# Reading a nanobody interface with a DUF2946 protein

A glycine, the one residue with no side chain, lay in a loop at this binding site and left its backbone open to close approach. The target was a DUF2946 domain-containing protein, and the binder was a nanobody. All structures and binding effects here came from computation, with no measurement behind them.

Target sequence: MDDLVRQAMAKWPNVPDCYGWLGLDARGNWWMRDDRAQAAGAFDSGLPGARGSLLKHEKLIDFIQRNYASDARGCWYFQNGPQRVFVELEATPWIWRLQAPAPAQAQAPAQAQAQAQDAPSAGPLPQVSVHAHTGTPAEWRSCLLDETGRLYLHTTLGLGLVHTQDMTVAADWVEAGRWQPEAVLAAELPARYGFVRSPADFART

Starting nanobody: EVQLVESGGGVVQPGGSLRLSCVASRITVSNYIMAWYRQTPGNQRDWLATIWPGGSTSYADSVKGRFTVSRDNAKNTVYLQMNSLRPEDTALYYCRDPQDDYWGQGTLVTVSS

The predicted pose of the binder on its target:
Amino acid sequence: MDDLVRQAMAKWPNVPDCYGWLGLDARGNWWMRDDRAQAAGAFDSGLPGARGSLLKHEKLIDFIQRNYASDARGCWYFQNGPQRVFVELEATPWIWRLQAPAPAQAQAPAQAQAQAQDAPSAGPLPQVSVHAHTGTPAEWRSCLLDETGRLYLHTTLGLGLVHTQDMTVAADWVEAGRWQPEAVLAAELPARYGFVRSPADFART
Amino acid sequence: EVQLVESGGGVVQPGGSLRLSCVASRITVSNYIMAWYRQTPGNQRDWLATIWPGGSTSYADSVKGRFTVSRDNAKNTVYLQMNSLRPEDTALYYCRDPQDDYWGQGTLVTVSS
Repeated sequence: MDDLVRQAMAKWPNVPDCYGWLGLDARGNWWMRDDRAQAAGAFDSGLPGARGSLLKHEKLIDFIQRNYASDARGCWYFQNGPQRVFVELEATPWIWRLQAPAPAQAQAPAQAQAQAQDAPSAGPLPQVSVHAHTGTPAEWRSCLLDETGRLYLHTTLGLGLVHTQDMTVAADWVEAGRWQPEAVLAAELPARYGFVRSPADFART
Repeated sequence: EVQLVESGGGVVQPGGSLRLSCVASRITVSNYIMAWYRQTPGNQRDWLATIWPGGSTSYADSVKGRFTVSRDNAKNTVYLQMNSLRPEDTALYYCRDPQDDYWGQGTLVTVSS
């Protein structure tokens, strides 16, 4: 482990299961929540100071993102060796980044293109590329729109919110009929998809 | 591997009741999120109800007040009690961990006179 990463993590309590100290916002940014931040309110409360301090240490962020997982309770955590640092979620466990399809001749070798031509007889179906805020690729399964206009994708990795900067790409696909969002209520998503927005609150109950 | 077996489906008249069962193996259901879903031909699967490891429950608006999810930890079984059944409740019903990607065979409920 990088010494700079070790120094940054020394701020967390040295306990096996650490609750309340880490947050993930709707833009995929990570937040450190010390005792003052936690006392100020819930991560998504909008109360002054409750969000905590934005993490900007790239090596720490990369380490968190490579070690991001969930448990059977639907609580998401950063696995820090033997310690689990549970994450307070503003929205969803994943934040999706979308990219227009890359040109086929730049990425596909001739053999792969020949194999794809043996499958469907229709012309090429350009696909939006989906990656989690962690950089992990995902394959979308369904699309959802909540009462506030937030768009979600359920993918092979689970449920995630589409990043606000990529809503133009998403809107093009919805308008073209490629995605047909199901209307949902934001409050139902944790129970429907089996995740917990606040593991700290969940652990107290 | 985890196995979940749904049962208790059948034919019932409108206004009737059924209790579905979901028997788990290789996991202790009280440690997992468990949820019920249903699907009609040609449609996406609808979420109905969830029970959390601590015993809390959540319901979709379409079934709230009519359906109750529960579990019996001694039998390692999750139940869906369905009351005041309507023809639109006719579907194939599934039980699973919402975080899982696997769908079993389900149990068929038919509500008709």

Numbering runs sequentially along each chain, without an antibody scheme. The glycine was the target's G194, just beyond a helical stretch containing A191, R192 and Y193. The site also took in S70 through G74 and the strand residues R141 and H154.

Each trial edited the nanobody and was compared with the working design, the best so far. Edits were carried forward only where stated.

## Trial 1: Y to I at position 32

In summary, Y to I at position 32 was a predicted setback. In CDR1, the first binding loop, Y32 had rested against the target's A72, which isoleucine only grazed. Binder W52 also lost contact with target P190, and binder Q99 lost its hydrogen bond to target S70. The shorter, branched side chain may have unsettled the fit beyond its own position.

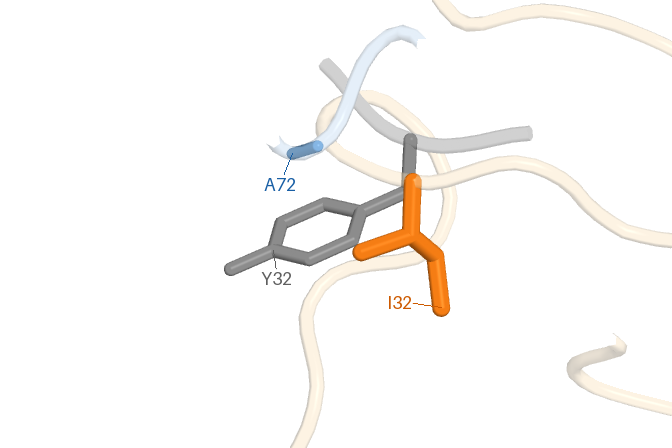
Y to I at position 32 near A72, with the old side chain gray, the new one orange and target residues blue. Dashes in these pictures mark polar contacts in a single prediction; the text goes by what most predictions agree on, which may be fewer bonds.

## Trial 2: S to V at position 58

The change was S to V at position 58, in CDR2, and the modelled hold became far looser. Serine had only brushed the target's A191, yet with valine the complex could not be placed reliably. So faint a contact did not explain so large an effect.

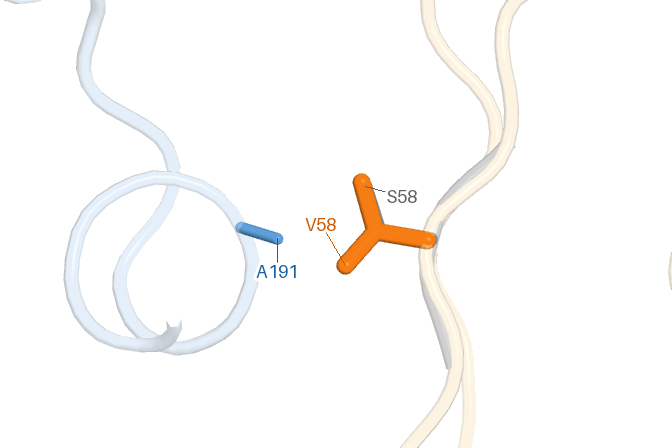
S to V at position 58 near target A191, overlaid on the earlier design's pose.

## Trial 3: P to Q at position 98

Think of P to Q at position 98 as a major downgrade to predicted binding. This CDR3 proline had lain against the target's Y193 and G194, and glutamine left no dependable binding arrangement. Proline's compact ring restricts the backbone, so it may have both shaped the loop and fitted closely over the glycine.

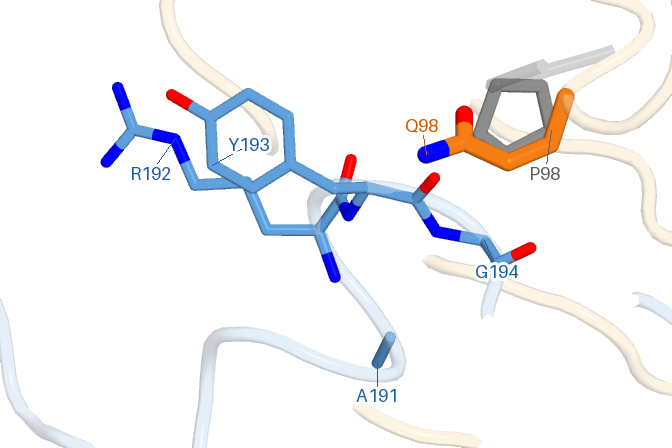
P to Q at position 98, superimposed on the earlier pose, with target A191 through G194.

## Trial 4: P to L at position 98

There was reason to expect that P to L at position 98 made binding much weaker. Leucine kept the nonpolar character that proline had offered the target's Y193 and G194, but the docking was again uncertain. Shape or rigidity seemed to matter beyond hydrophobicity.

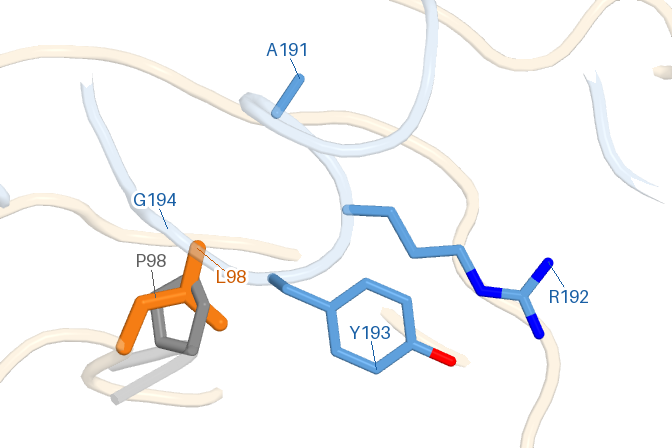
P to L at position 98, set on the earlier pose beside target A191 through G194.

## Trial 5: P to R at position 53

P to R at position 53 seemed to hurt predicted binding badly. P53, in CDR2, had leaned on the target's R73, and the variant found no convincing placement. Arginine would bring like charges together, although its bulk or the loss of proline's backbone constraint could also have been responsible.

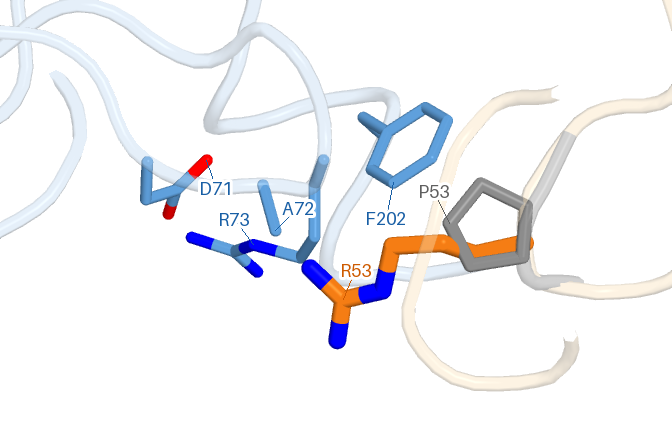
P to R at position 53, overlaid on the earlier pose, with target D71, A72, R73 and F202.

## Trial 6: Y to L at position 32

In silico, Y to L at position 32 lowered the expected affinity. Leucine kept no consistent contact with the target, whereas tyrosine had reached A72. As with isoleucine, an aliphatic side chain apparently could not stand in for the longer, flat tyrosine.

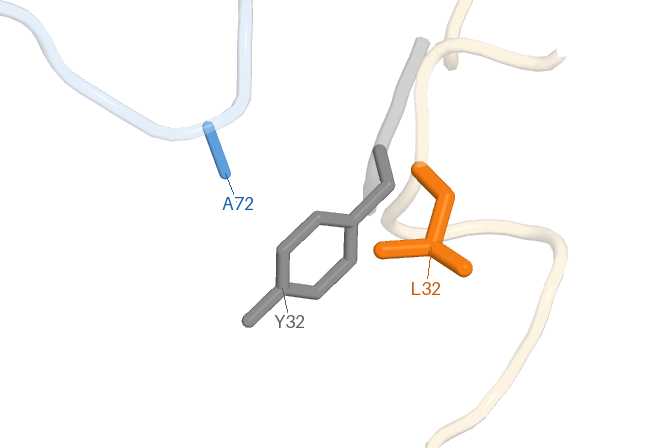
Y to L at position 32 with target A72.

## Trial 7: D to N at position 101

The summary for D to N at position 101 was a large predicted setback. D101, in CDR3, had formed a salt bridge with the target's R141, while asparagine scarcely met that arginine. Because the two side chains are nearly the same size and shape, the comparison pointed to the negative charge as the useful feature.

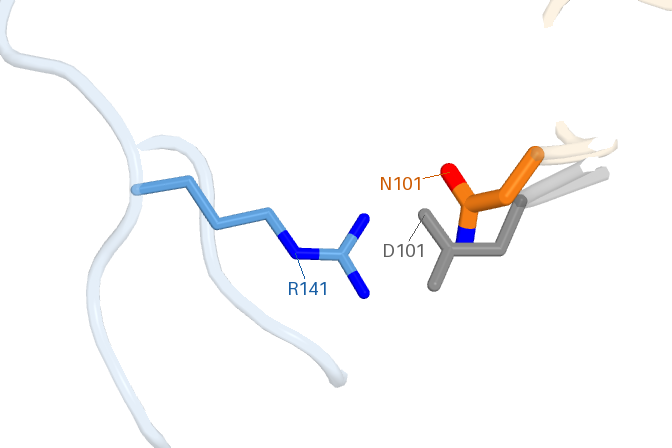
D to N at position 101 with target R141.

## Trial 8: P to L at position 53 and P to F at position 98

The changes were P to L at position 53 and P to F at position 98, and the computed hold was far looser. The prolines had met the target's R73 and its Y193 and G194, respectively. With both replaced by larger nonpolar residues, no trustworthy complex emerged. Neither edit could be blamed individually.

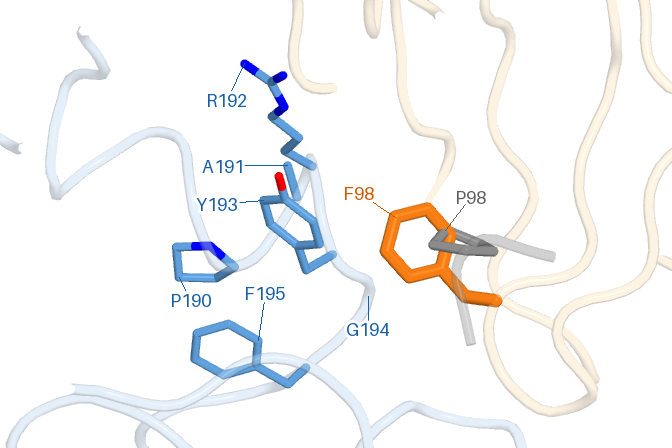
P to F at position 98, placed on the earlier pose, with target P190 through F195.

## Trial 9: Y to D at position 32

Y to D at position 32 amounted to a steep downgrade in predicted binding. Tyrosine's contact with the target's A72 gave way to an unresolved binding mode. Aspartate is short and charged, and probably a poor partner for alanine's methyl group.

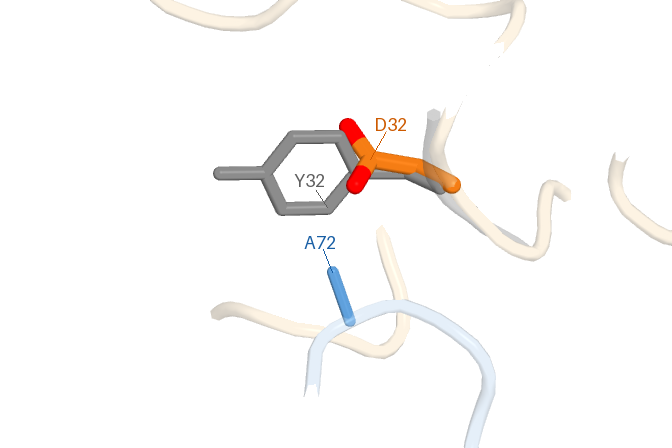
Y to D at position 32 near target A72, superimposed on the earlier pose.

## Trial 10: D to Y at position 100

D to Y at position 100 was expected to make binding stronger, and it entered the working design. Neither side chain at this CDR3 position kept a lasting contact with the target, but neighbouring Q99 gained a hydrogen bond to the backbone of target A72. The benefit was presumably indirect, perhaps through the loop's shape or the removal of a charge.

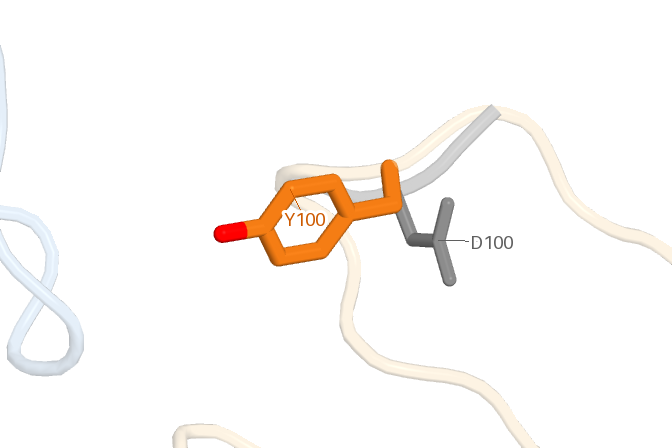
D to Y at position 100, with no target residue close enough to draw.

## Trial 11: W to Y at position 52 and P to V at position 98

Together, W to Y at position 52 and P to V at position 98 appeared to hurt modelled binding severely. W52, in CDR2, had covered a nonpolar target patch of P190, A191, F195, V196 and F202, while P98 had met Y193 and G194. The variant could not be positioned with confidence. Tyrosine's smaller ring might cover that patch less well, but losing P98 had already proved costly by itself.

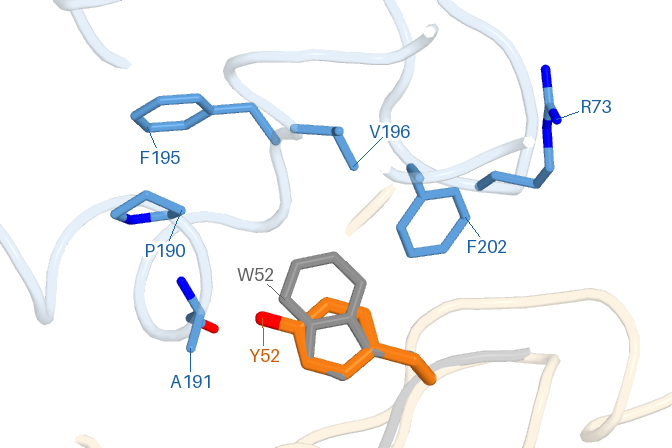
W to Y at position 52, overlaid on the earlier pose, with target R73, P190, A191, F195, V196 and F202.

## Trial 12: Y to R at position 32 and I to V at position 33

In silico, Y to R at position 32 with I to V at position 33 sharply lowered the expected affinity. R32 hardly reached the target's A72, and V33 kept isoleucine's contact with target G194 but lost the one with R73. Binder Q99 lost its hydrogen bonds to target S70 and the A72 backbone.

There were gains too: binder R96 bonded to the target's R192 backbone, binder D101 met target H154, and binder D61 no longer sat near the like-charged target E188. These evidently did not compensate, and this trial could not separate the two edits.

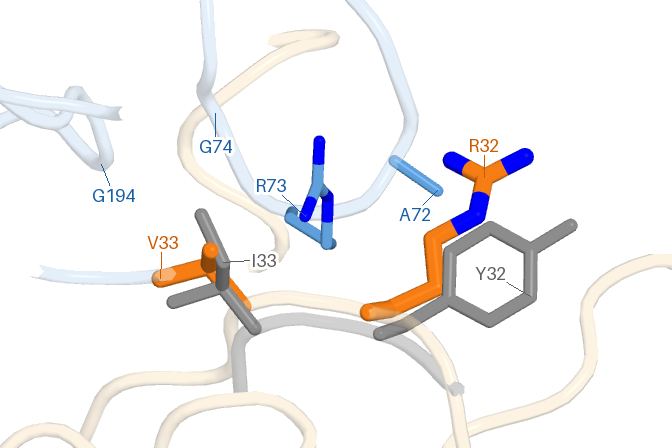
Y to R at position 32 and I to V at position 33, with target A72, R73, G74 and G194.

## Trial 13: P to F at position 53

In summary, P to F at position 53 was a severe predicted setback. Proline's contact with the target's R73 was replaced by no reliable arrangement at all. Phenylalanine is uncharged, so repulsion could not be the common explanation at this position. Excess bulk or a loosened CDR2 backbone fitted all the replacements tried.

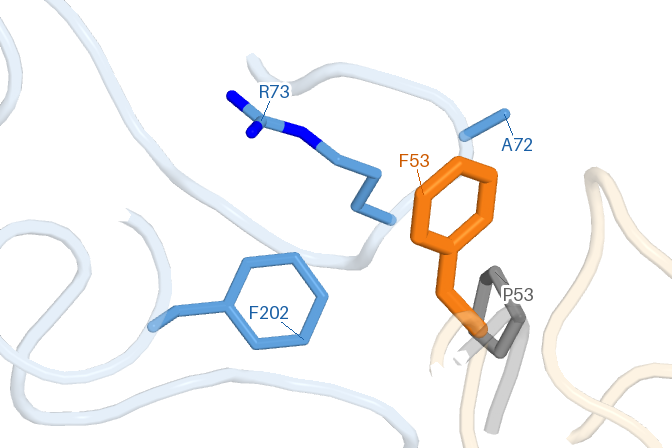
P to F at position 53 with target A72, R73 and F202.

## Trial 14: T to R at position 50 and D to S at position 101

The changes were T to R at position 50 and D to S at position 101, and the predicted hold became much looser. T50, in CDR2, had nestled against the target's A191 and hydrogen-bonded to its backbone, while D101 had paired with target R141. The variant's placement was uncertain. Arginine may have crowded A191, and serine could not supply a salt bridge, but their separate costs were unknown.

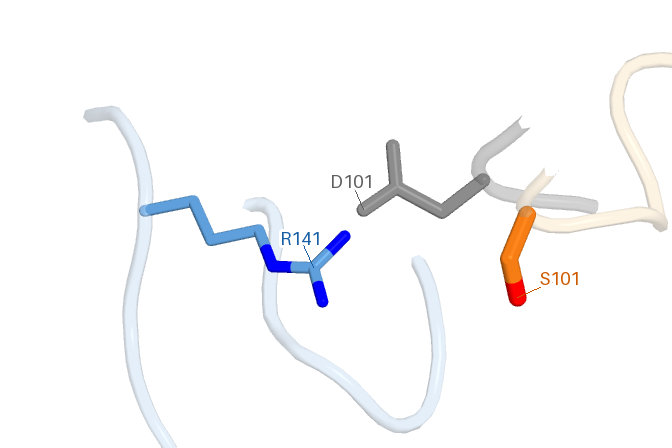
D to S at position 101 near target R141, set on the earlier pose.

## Trial 15: S to E at position 58 and Q to R at position 99

Think of S to E at position 58 with Q to R at position 99 as a predicted upgrade to binding. Both joined Y100 in the working design.

E58 settled against the target's A191, which serine had merely skimmed. R99 kept glutamine's hydrogen bond to the target's D71 backbone and its contact with G194. It gave up the bonds to S70 and the A72 backbone, and lay against A72 instead. Binder I33 gained a backbone-to-backbone hydrogen bond with target A72, and binder D101 reached target H154.

Both new side chains have flexible carbon stems that can cover small residues while leaving a charged tip exposed. That may explain the gain, although neither edit was tested alone.

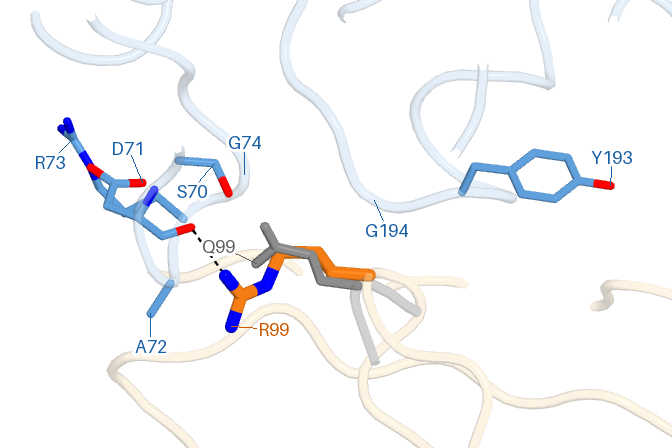
Q to R at position 99 with target S70 through G74, Y193 and G194.

## Trial 16: Y to F at position 32 and T to V at position 50

There was reason to expect far weaker binding from Y to F at position 32 with T to V at position 50. Each edit removed a hydroxyl while roughly preserving shape. F32 still met the target's A72 and V50 still met A191, but the hydrogen bond to the A191 backbone vanished. That loss was a plausible cause, though a role for tyrosine's hydroxyl could not be excluded.

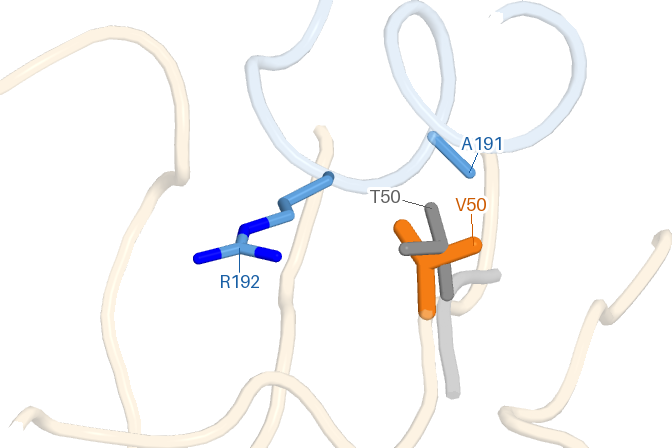
T to V at position 50 with target A191 and R192.

## Trial 17: I to V at position 33

I to V at position 33 seemed not to matter for predicted binding, and the working design kept isoleucine. Valine preserved the contacts with target R73 and G194, along with the bond to A72, which uses only backbone atoms. Binder W52 gained contact with target G194 and binder R99 bonded to target S70, without a clear benefit. This tolerance suggested that R32 caused most of the loss in trial 12, although the surrounding design had since changed.

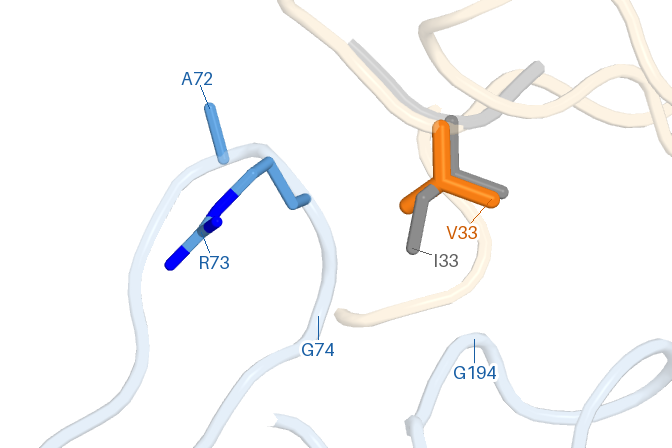
I to V at position 33 with target A72, R73, G74 and G194.

## The final design

The best design came from trial 15 and carried E58, R99 and Y100. It was predicted to bind far better than the starting nanobody, with a confidently modelled interface.

Final sequence: EVQLVESGGGVVQPGGSLRLSCVASRITVSNYIMAWYRQTPGNQRDWLATIWPGGSTEYADSVKGRFTVSRDNAKNTVYLQMNSLRPEDTALYYCRDPRYDYWGQGTLVTVSS

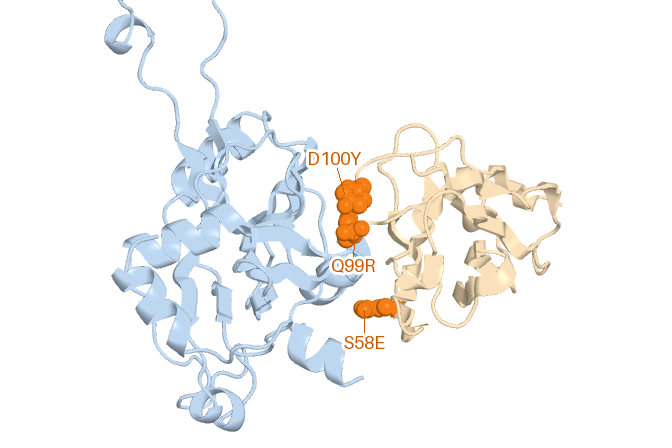
The whole final complex, with the target pale blue, the binder pale orange and side chains that differ from the start as orange spheres.

## What this target wants from a binder

Around the target's A72, R73 and G194, the predictions favored tyrosine at binder position 32, a branched nonpolar residue at 33, and prolines at 53 and 98. Opposite target R141, they favored a negative charge at 101.

Around the target's A191, the favored design placed threonine at 50 to bond with the backbone and a broad tryptophan at 52 over the nonpolar patch, though both were edited only in pairs. Framework Y37 bonded to the target's R192 backbone and W47 lay against the helix, but neither was tested. The predictions also favored the long side chains of E58 and R99 as a pair, and tyrosine over aspartate at 100, just outside the interface.

They argued against replacing either proline, neutralizing D101, putting valine at 58, or exchanging Y32 for an aliphatic or charged residue. Similar shape was no guarantee of similar predicted binding when a charge or hydroxyl was lost.